# A nanobody at the surface of an IS110 family transposase

The starting design is a nanobody that sets all three CDR loops against its target, an IS110 family transposase from Flavobacteriaceae. Every structure and outcome here is computed by structure prediction, with no binding measured.

Target sequence: MKNEILKLSLGVDVSKETLAVCLCRLTARLTKEFEDPFEVSNDLSGFKKLVKWLLKNASSPEDIVVVMESTGIYHEALVYHLYGEGFPVSVMQSGRVKRYAQSLDQRSKTDALDSRMLAMLGCERELALWSHQIQYYVS

Starting nanobody: DVQLVESGGGLVQPGGSLRLSCAASESIAGIDLLAWYRQGPGEQRELVAVIRRTEKTYYADSVKGRFTISRDNAKNMVYLLMSNLRPEDTAVYYCNRIGYEPWGQGTQVTVSS

Co-folded model of the target and the binder:
Amino acid sequence: MKNEILKLSLGVDVSKETLAVCLCRLTARLTKEFEDPFEVSNDLSGFKKLVKWLLKNASSPEDIVVVMESTGIYHEALVYHLYGEGFPVSVMQSGRVKRYAQSLDQRSKTDALDSRMLAMLGCERELALWSHQIQYYVS
Amino acid sequence: DVQLVESGGGLVQPGGSLRLSCAASESIAGIDLLAWYRQGPGEQRELVAVIRRTEKTYYADSVKGRFTISRDNAKNMVYLLMSNLRPEDTAVYYCNRIGYEPWGQGTQVTVSS
Repeated sequence: MKNEILKLSLGVDVSKETLAVCLCRLTARLTKEFEDPFEVSNDLSGFKKLVKWLLKNASSPEDIVVVMESTGIYHEALVYHLYGEGFPVSVMQSGRVKRYAQSLDQRSKTDALDSRMLAMLGCERELALWSHQIQYYVS
Repeated sequence: DVQLVESGGGLVQPGGSLRLSCAASESIAGIDLLAWYRQGPGEQRELVAVIRRTEKTYYADSVKGRFTISRDNAKNMVYLLMSNLRPEDTAVYYCNRIGYEPWGQGTQVTVSS
């Protein structure tokens, strides 16, 4: 158990033109290990680069939960792309992200990059997953 | 809020076997990391076994080969089958989601001659 990885989480800080990303590994000792963060473009070229990089870190898309904050429209293309590639994706409401960040002030001793905080959240919590569903309501 | 209730503890002789049960108040089919922990007298709570939604399992070195975690999503149950029990396995055993703060009451396992 000591060397096993239980879960992988990618935090994504979405901007208009760039995606800042950070990978967190939850170990069997319940410690969190972070890769150095990096950026890719917020377009198809960047999405493909990100996907190739993610698949070097896991044998299947299902092994990595991708976590981002809902920020207007800039995250939508990425969400559809990653979902189509088979990655579990969680899109967090801004209020929940803020509450989590506040809970970390004394524990982490860092006001870390948004991508690192989101990656940590994905390792620490079972998050609701985004899905493309349409429901009809009869009134 | 999924509530998890442990049961099946008891007094058992060294070398014996015991099956712990963990009943969930809601569906566990979508819960990825379900775990058994234990806390011995004067000790910190420690991770014993983990089972993923894919049913891949992980075990602490101290119990590997003797304990088996399983999940039954249809019945909303998590199990811990403990075999070849030793006095050092004496503890209160807890079932929880990894990263979930509310703990149940646990179930006491005592291994004594």

Numbering is sequential along each chain, not by an antibody scheme. In CDR1, Leu33 rests on target Lys7, and Asp32 makes a backbone hydrogen bond to target Glu126 despite their like charges. In CDR2, Arg52 and Tyr58 hydrogen-bond to the backbone of target Leu6 and Ile5, respectively. Ile98 of CDR3 meets target Leu30, and framework Leu47 meets target Met1. Each step alters the parent sequence, meaning the best design so far.

## The CDR loops around target Leu6 and Glu126

Step 1 combines p.Ile31Trp and p.Tyr58Glu. Ile31 grazes target Glu126, while Tyr58, besides its hydrogen bond, lies against target Glu4 and Leu6. One would expect this variant to bind far more weakly than the parent sequence. The model cannot place it with confidence. Glutamate may be repelled by target Glu4, though the bulky tryptophan could also be responsible.

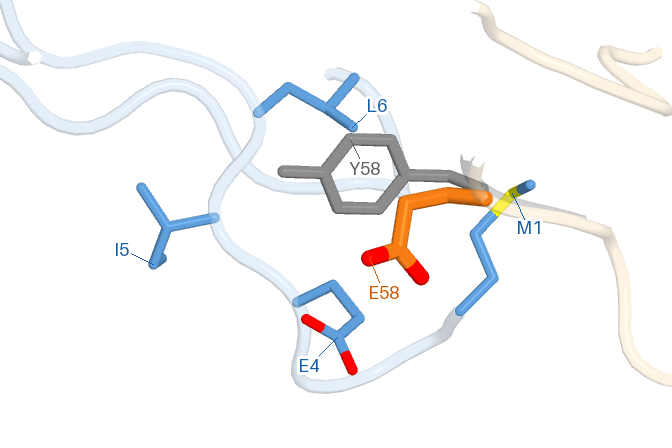
The p.Tyr58Glu substitution overlaid on the parent pose near target Met1, Glu4, Ile5 and Leu6, with the old side chain gray, the new one orange and target residues blue. Throughout, dashed lines are the polar contacts of just the one model drawn; a bond that most other predictions lack is treated as absent in the text.

Step 2, p.Arg53Glu, reverses the charge of a CDR2 residue with no stable target contact. If it is made, the nanobody is predicted to bind worse. No reliable pose emerges, and lost contacts cannot explain why. Added negative charge may suit this largely acidic site poorly.

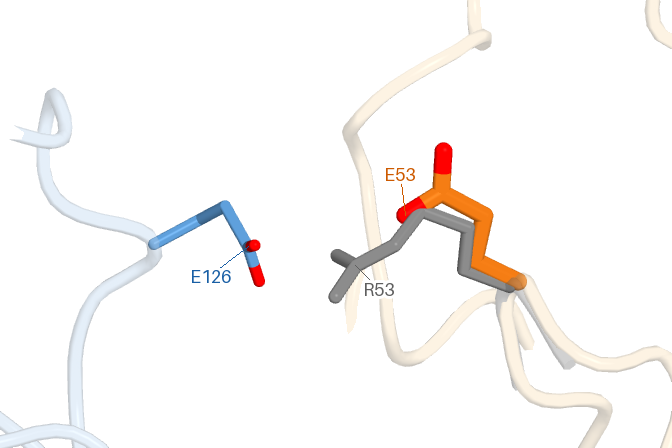
The p.Arg53Glu substitution overlaid on the parent pose, with target Glu126.

Step 3 pairs p.Leu33Tyr with p.Arg97Asn. Leu33 sits on target Lys7, and Arg97 of CDR3 brushes target Glu126. For this variant, the predicted strength of binding shrinks sharply, and its placement is uncertain. Removing a positive charge near Glu126 or enlarging residue 33 could each contribute.

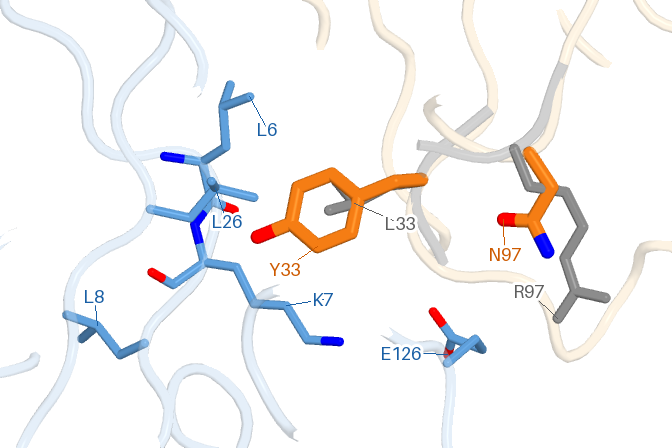
The p.Leu33Tyr and p.Arg97Asn substitutions overlaid on the parent pose, with target Leu6, Lys7, Leu26 and Glu126.

Step 4 makes p.Gly99Asp in CDR3, where glycine only skims target Glu124 and Arg125. Applied to this nanobody, it yields a looser binder in the prediction, without a trustworthy pose. A carboxylate is probably unwelcome between acidic Glu124 and the target's nearby Leu30.

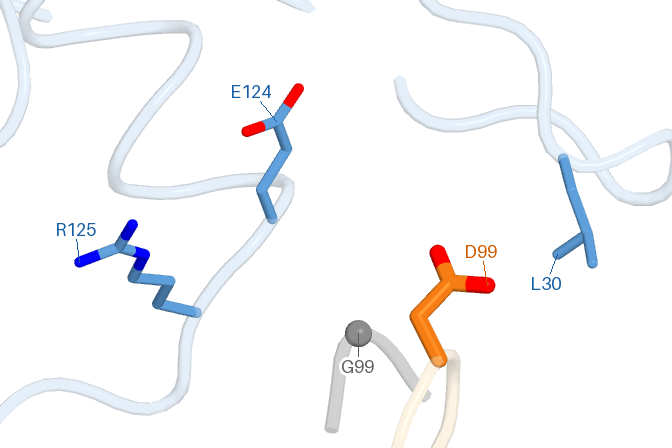
The p.Gly99Asp substitution with target Leu30, Glu124 and Arg125.

Step 5 brings in p.Asp32Tyr and p.Ile98Phe, replacing the aspartate beside target Glu126 and the isoleucine on target Leu30. One would expect the variant to bind more weakly than the parent sequence. Its position on the target is unresolved. Either ring might crowd the interface, and this step cannot distinguish them.

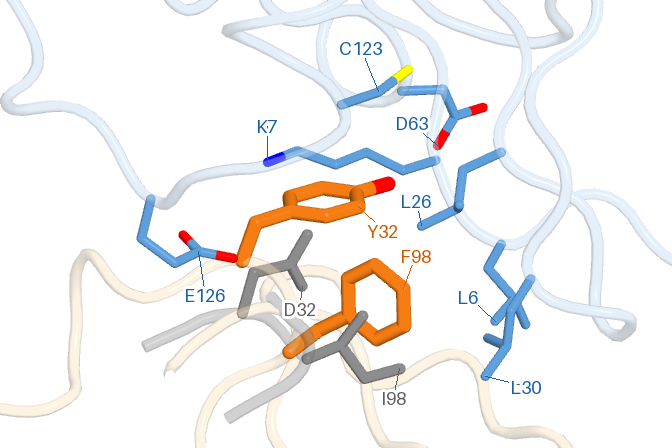
The p.Asp32Tyr and p.Ile98Phe substitutions with target Leu6, Lys7, Leu30, Asp63 and Glu126.

Step 6 is p.Ile31Tyr, at the residue that grazes target Glu126. If it is made, the nanobody is expected to bind about equally well. Tyr31 and Asp32 now both press against Glu126, and Arg97 forms a salt bridge with it. These additions bring no clear benefit, so the parent sequence stays unchanged.

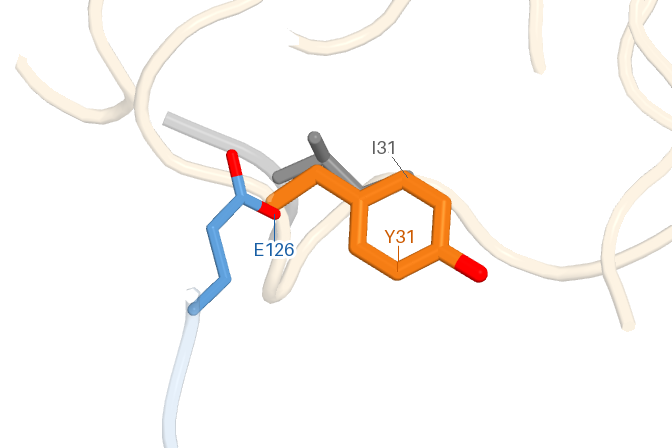
The p.Ile31Tyr substitution with target Glu126.

## CDR2 and CDR3 at the target's leucines

Step 7 introduces p.Val50Asp in CDR2, where valine lightly touches target Leu6. For this variant, the computed strength of binding falls steeply, and no convincing pose remains. Burying a charge against leucine would cost the aspartate its water without offering a polar partner.

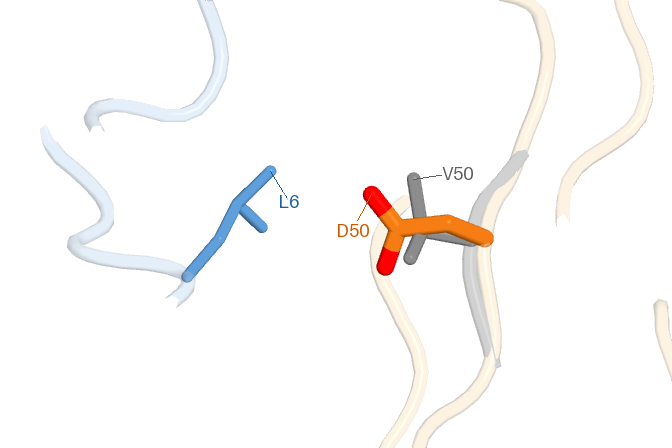
The p.Val50Asp substitution overlaid on the parent pose, with target Leu6.

Step 8 puts p.Val50Leu at the same light contact with target Leu6. This substitution yields a looser predicted binder, again without a dependable placement. Leucine is less damaging than aspartate, but the position seems to need valine's compact shape as well as its nonpolar character.

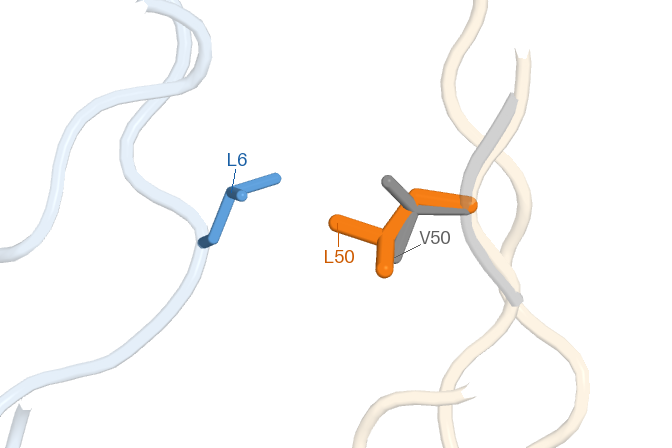
The p.Val50Leu substitution overlaid on the parent pose, with target Leu6.

Step 9 joins p.Glu55Leu and p.Gly99Leu. Glu55 of CDR2 has no lasting target contact, and Gly99 skims target Glu124 and Arg125. One would expect this variant to bind more tightly, and it becomes the parent sequence. Leu99 settles against target Leu26, Leu30 and Glu124, while Leu55 still has no steady partner. Covering that hydrophobic patch is a plausible reason, although removing the charge at 55 may also help.

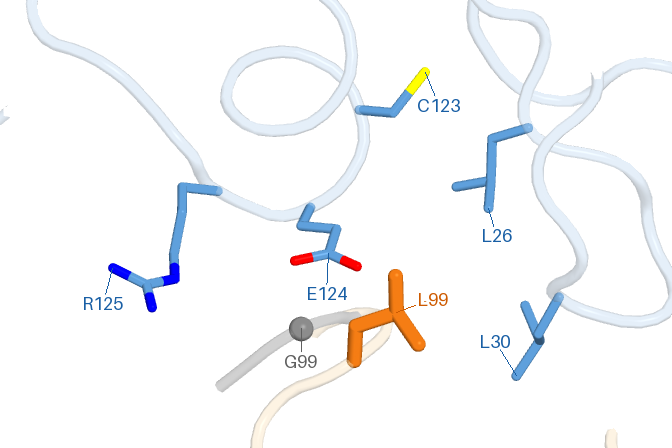
The p.Gly99Leu substitution with target Leu26, Leu30, Glu124 and Arg125.

Step 10 combines p.Tyr58Met and p.Ile98Val. In the current parent, Tyr58 lies on target Glu4 and Leu6, and Ile98 on target Leu30. If both are made, the nanobody is predicted to bind about as well as before, and neither is retained. Met58 covers the same residues as tyrosine, Val98 only brushes target Leu6, Leu26 and Leu30, and Val50 loses its packing on Leu6. Both positions appear to tolerate other nonpolar side chains.

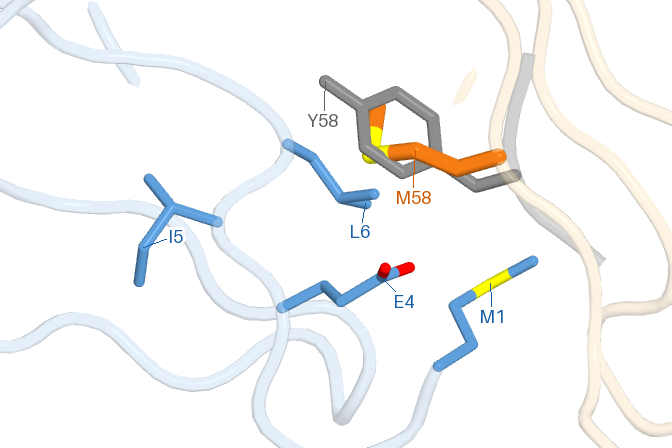
The p.Tyr58Met substitution with target Met1, Glu4, Ile5 and Leu6.

Step 11, p.Leu99Ile, reshapes the side chain resting on target Leu26, Leu30 and Glu124. For this variant, the modelled strength of binding shrinks. Ile99 keeps only Leu26. Elsewhere, Arg52 gains contact with target Lys7 but loses a salt bridge to target Asp63, and nanobody Asp61 loses a hydrogen bond to the backbone of target Met1. Isoleucine branches closer to the backbone, which probably keeps it from spanning the patch.

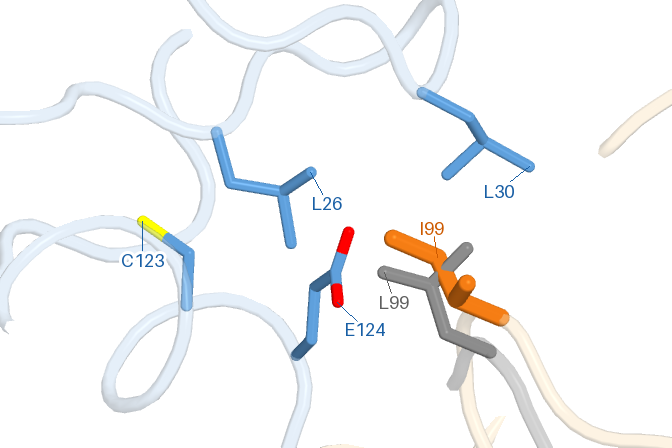
The p.Leu99Ile substitution with target Leu26, Leu30, Cys123 and Glu124.

## CDR1 and its neighbors near target Lys7 and Glu62

Step 12 makes p.Arg53Tyr, where the arginine now grazes target Leu129. Applied to the parent sequence, it yields a tighter predicted binder and is carried forward. Tyr53 itself only skims target Glu62 and Pro88. However, Asp32 gains a salt bridge to target Lys7 and Arg52 packs against that lysine, while Leu33 gives up a backbone hydrogen bond to target Glu126. The benefit may therefore be indirect, through a resettling of the loops.

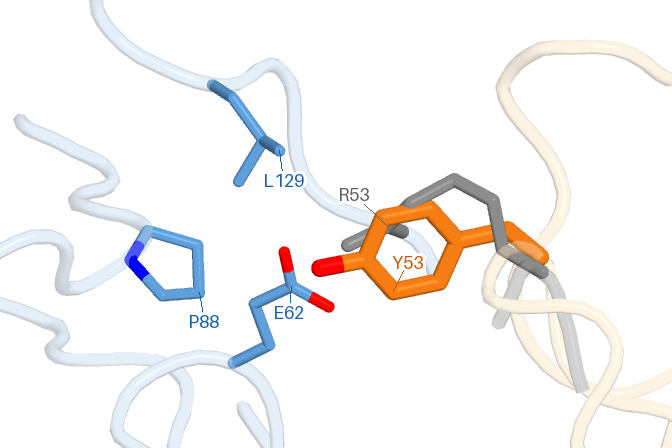
The p.Arg53Tyr substitution with target Glu62, Pro88 and Leu129.

Step 13 pairs p.Leu33Tyr with p.Tyr58His. Leu33 rests on target Lys7; Tyr58 covers target Glu4 and Leu6 and hydrogen-bonds to the Ile5 backbone. One would expect this variant to bind more weakly than the parent sequence. Tyr33 lies on Leu6 and Lys7, with hydrogen bonds involving the backbone to Leu6 and target Glu126. His58 keeps the packing but bonds to Glu4 instead of Ile5, and nanobody Tyr100 meets target Arg125. Asp32 and Arg52, however, lose their salt bridge and packing with Lys7, which may outweigh these gains.

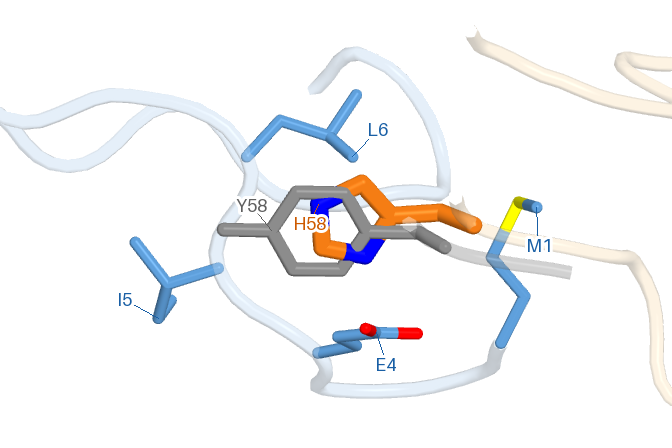
The p.Tyr58His substitution with target Met1, Glu4, Ile5 and Leu6.

Step 14 makes p.Asp32Glu and p.Leu33Arg. Both original residues lie against target Lys7, and Asp32 also has its salt bridge there and its backbone hydrogen bond to target Glu126. If these are made, the nanobody is predicted to bind much worse. No credible pose is found. Arginine would put positive charge beside Lys7, and the longer glutamate might misplace the salt bridge.

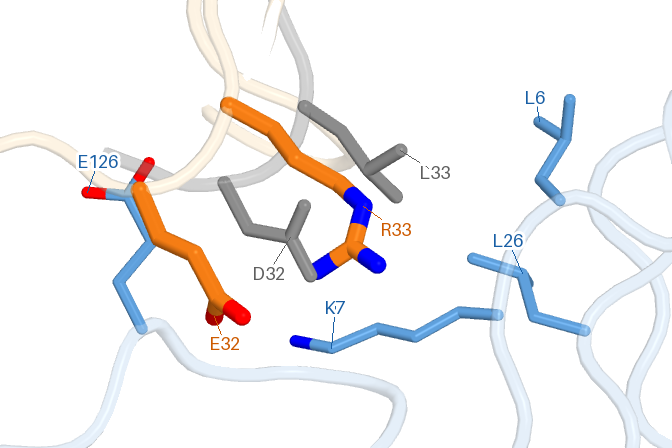
The p.Asp32Glu and p.Leu33Arg substitutions with target Leu6, Lys7, Leu26 and Glu126.

Step 15 combines p.Leu33Val and p.Tyr53Ile, changing the leucine on target Lys7 and the tyrosine that skims target Glu62 and Pro88. For this variant, the expected strength of binding drops greatly, and the complex is poorly defined. Valine may be too short to reach Lys7, or isoleucine may reshape CDR2; the effects cannot be separated.

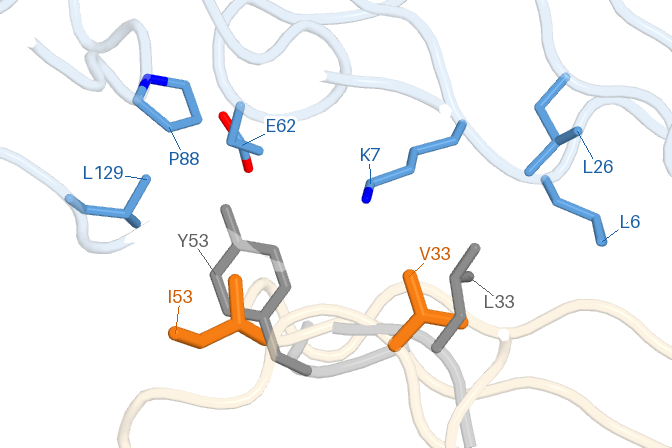
The p.Leu33Val and p.Tyr53Ile substitutions with target Lys7, Glu62, Pro88 and Leu129.

Step 16 brings together p.Asp32Tyr and p.Ile98Val. Asp32 holds target Lys7 and Glu126 as before, and Ile98 sits on target Leu30. Together, the substitutions yield a tighter predicted binder, which becomes the parent sequence. The pose shifts: Tyr32 lies on target Lys7 and Val65, hydrogen-bonds to the backbone of target Glu62 and Asp63, and keeps the backbone bond to Glu126. Val98 only brushes target Leu26, Leu30 and Glu124.

Leu33 regains its bond to Glu126, and Arg52 trades its packing on Lys7 for a salt bridge to target Glu4 and a hydrogen bond to the Ile5 backbone. Leu47 leaves target Met1. Tyrosine's reach plausibly helps, but it is never tested alone. The contrast with step 5 could reflect the smaller residue at 98 or the intervening substitutions.

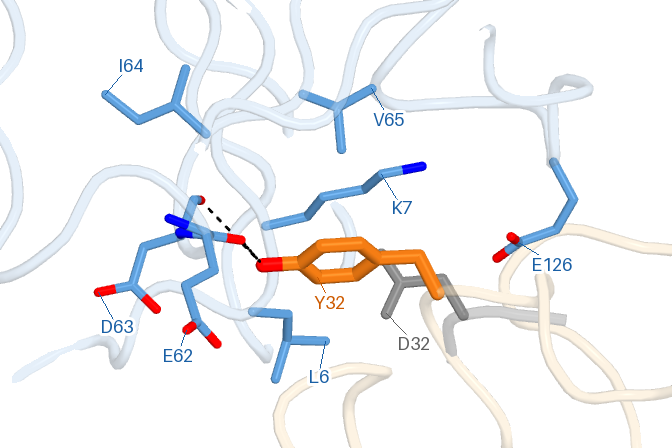
The p.Asp32Tyr substitution with target Lys7, Glu62, Asp63, Val65 and Glu126.

Step 17 makes p.Tyr32Asn and p.Arg97Ser. Tyr32 spans target Lys7, Glu62, Asp63, Val65 and Glu126, and Arg97 leans on Glu126. One would expect this variant to bind far more weakly than the parent sequence. The model gives no assured placement. Both replacements are shorter, and probably cannot reach the same partners.

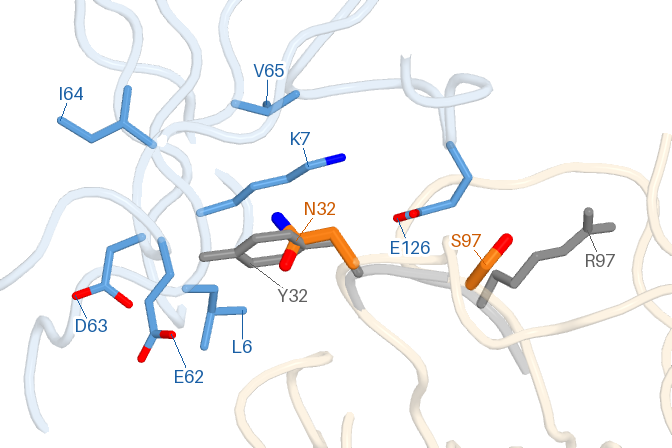
The p.Tyr32Asn and p.Arg97Ser substitutions with target Lys7, Glu62, Asp63, Val65 and Glu126.

## The whole interface

The best design is the one from step 16, carrying p.Asp32Tyr, p.Arg53Tyr, p.Glu55Leu, p.Ile98Val and p.Gly99Leu. Its interface is modelled with confidence, and it is predicted to bind far better than the starting design.

Final nanobody: DVQLVESGGGLVQPGGSLRLSCAASESIAGIYLLAWYRQGPGEQRELVAVIRYTLKTYYADSVKGRFTISRDNAKNMVYLLMSNLRPEDTAVYYCNRVLYEPWGQGTQVTVSS

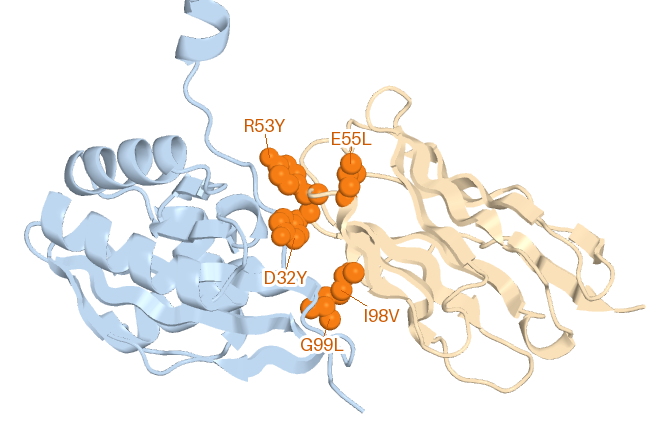
The final complex, with the target pale blue, the nanobody pale orange and side chains that differ from the start as orange spheres.

The predictions favor a nanobody that covers the target's exposed leucines and meets the surrounding acids with polar or positive groups. Target Leu6 and Lys7 take leucine at 33, compact valine at 50 and a large uncharged residue such as tyrosine at 58. Target Leu26 and Leu30 favor leucine at 99, beside a modest aliphatic residue at 98. Tyrosine at 32 links Lys7 to the backbone of target Glu62 and Asp63, and tyrosine is also preferred at 53. Around the edge, nanobody Arg52 and Lys56 pair with target Glu4 and Asp63, while Ile31, Arg97 and Tyr100 surround target Glu126.

The predictions disfavor acids at 50, 53 and 99, leucine at 50 and isoleucine at 99. Replacing Leu33 or Arg97, or placing glutamate or histidine at 58, also looks risky, although those changes are seen only in combinations.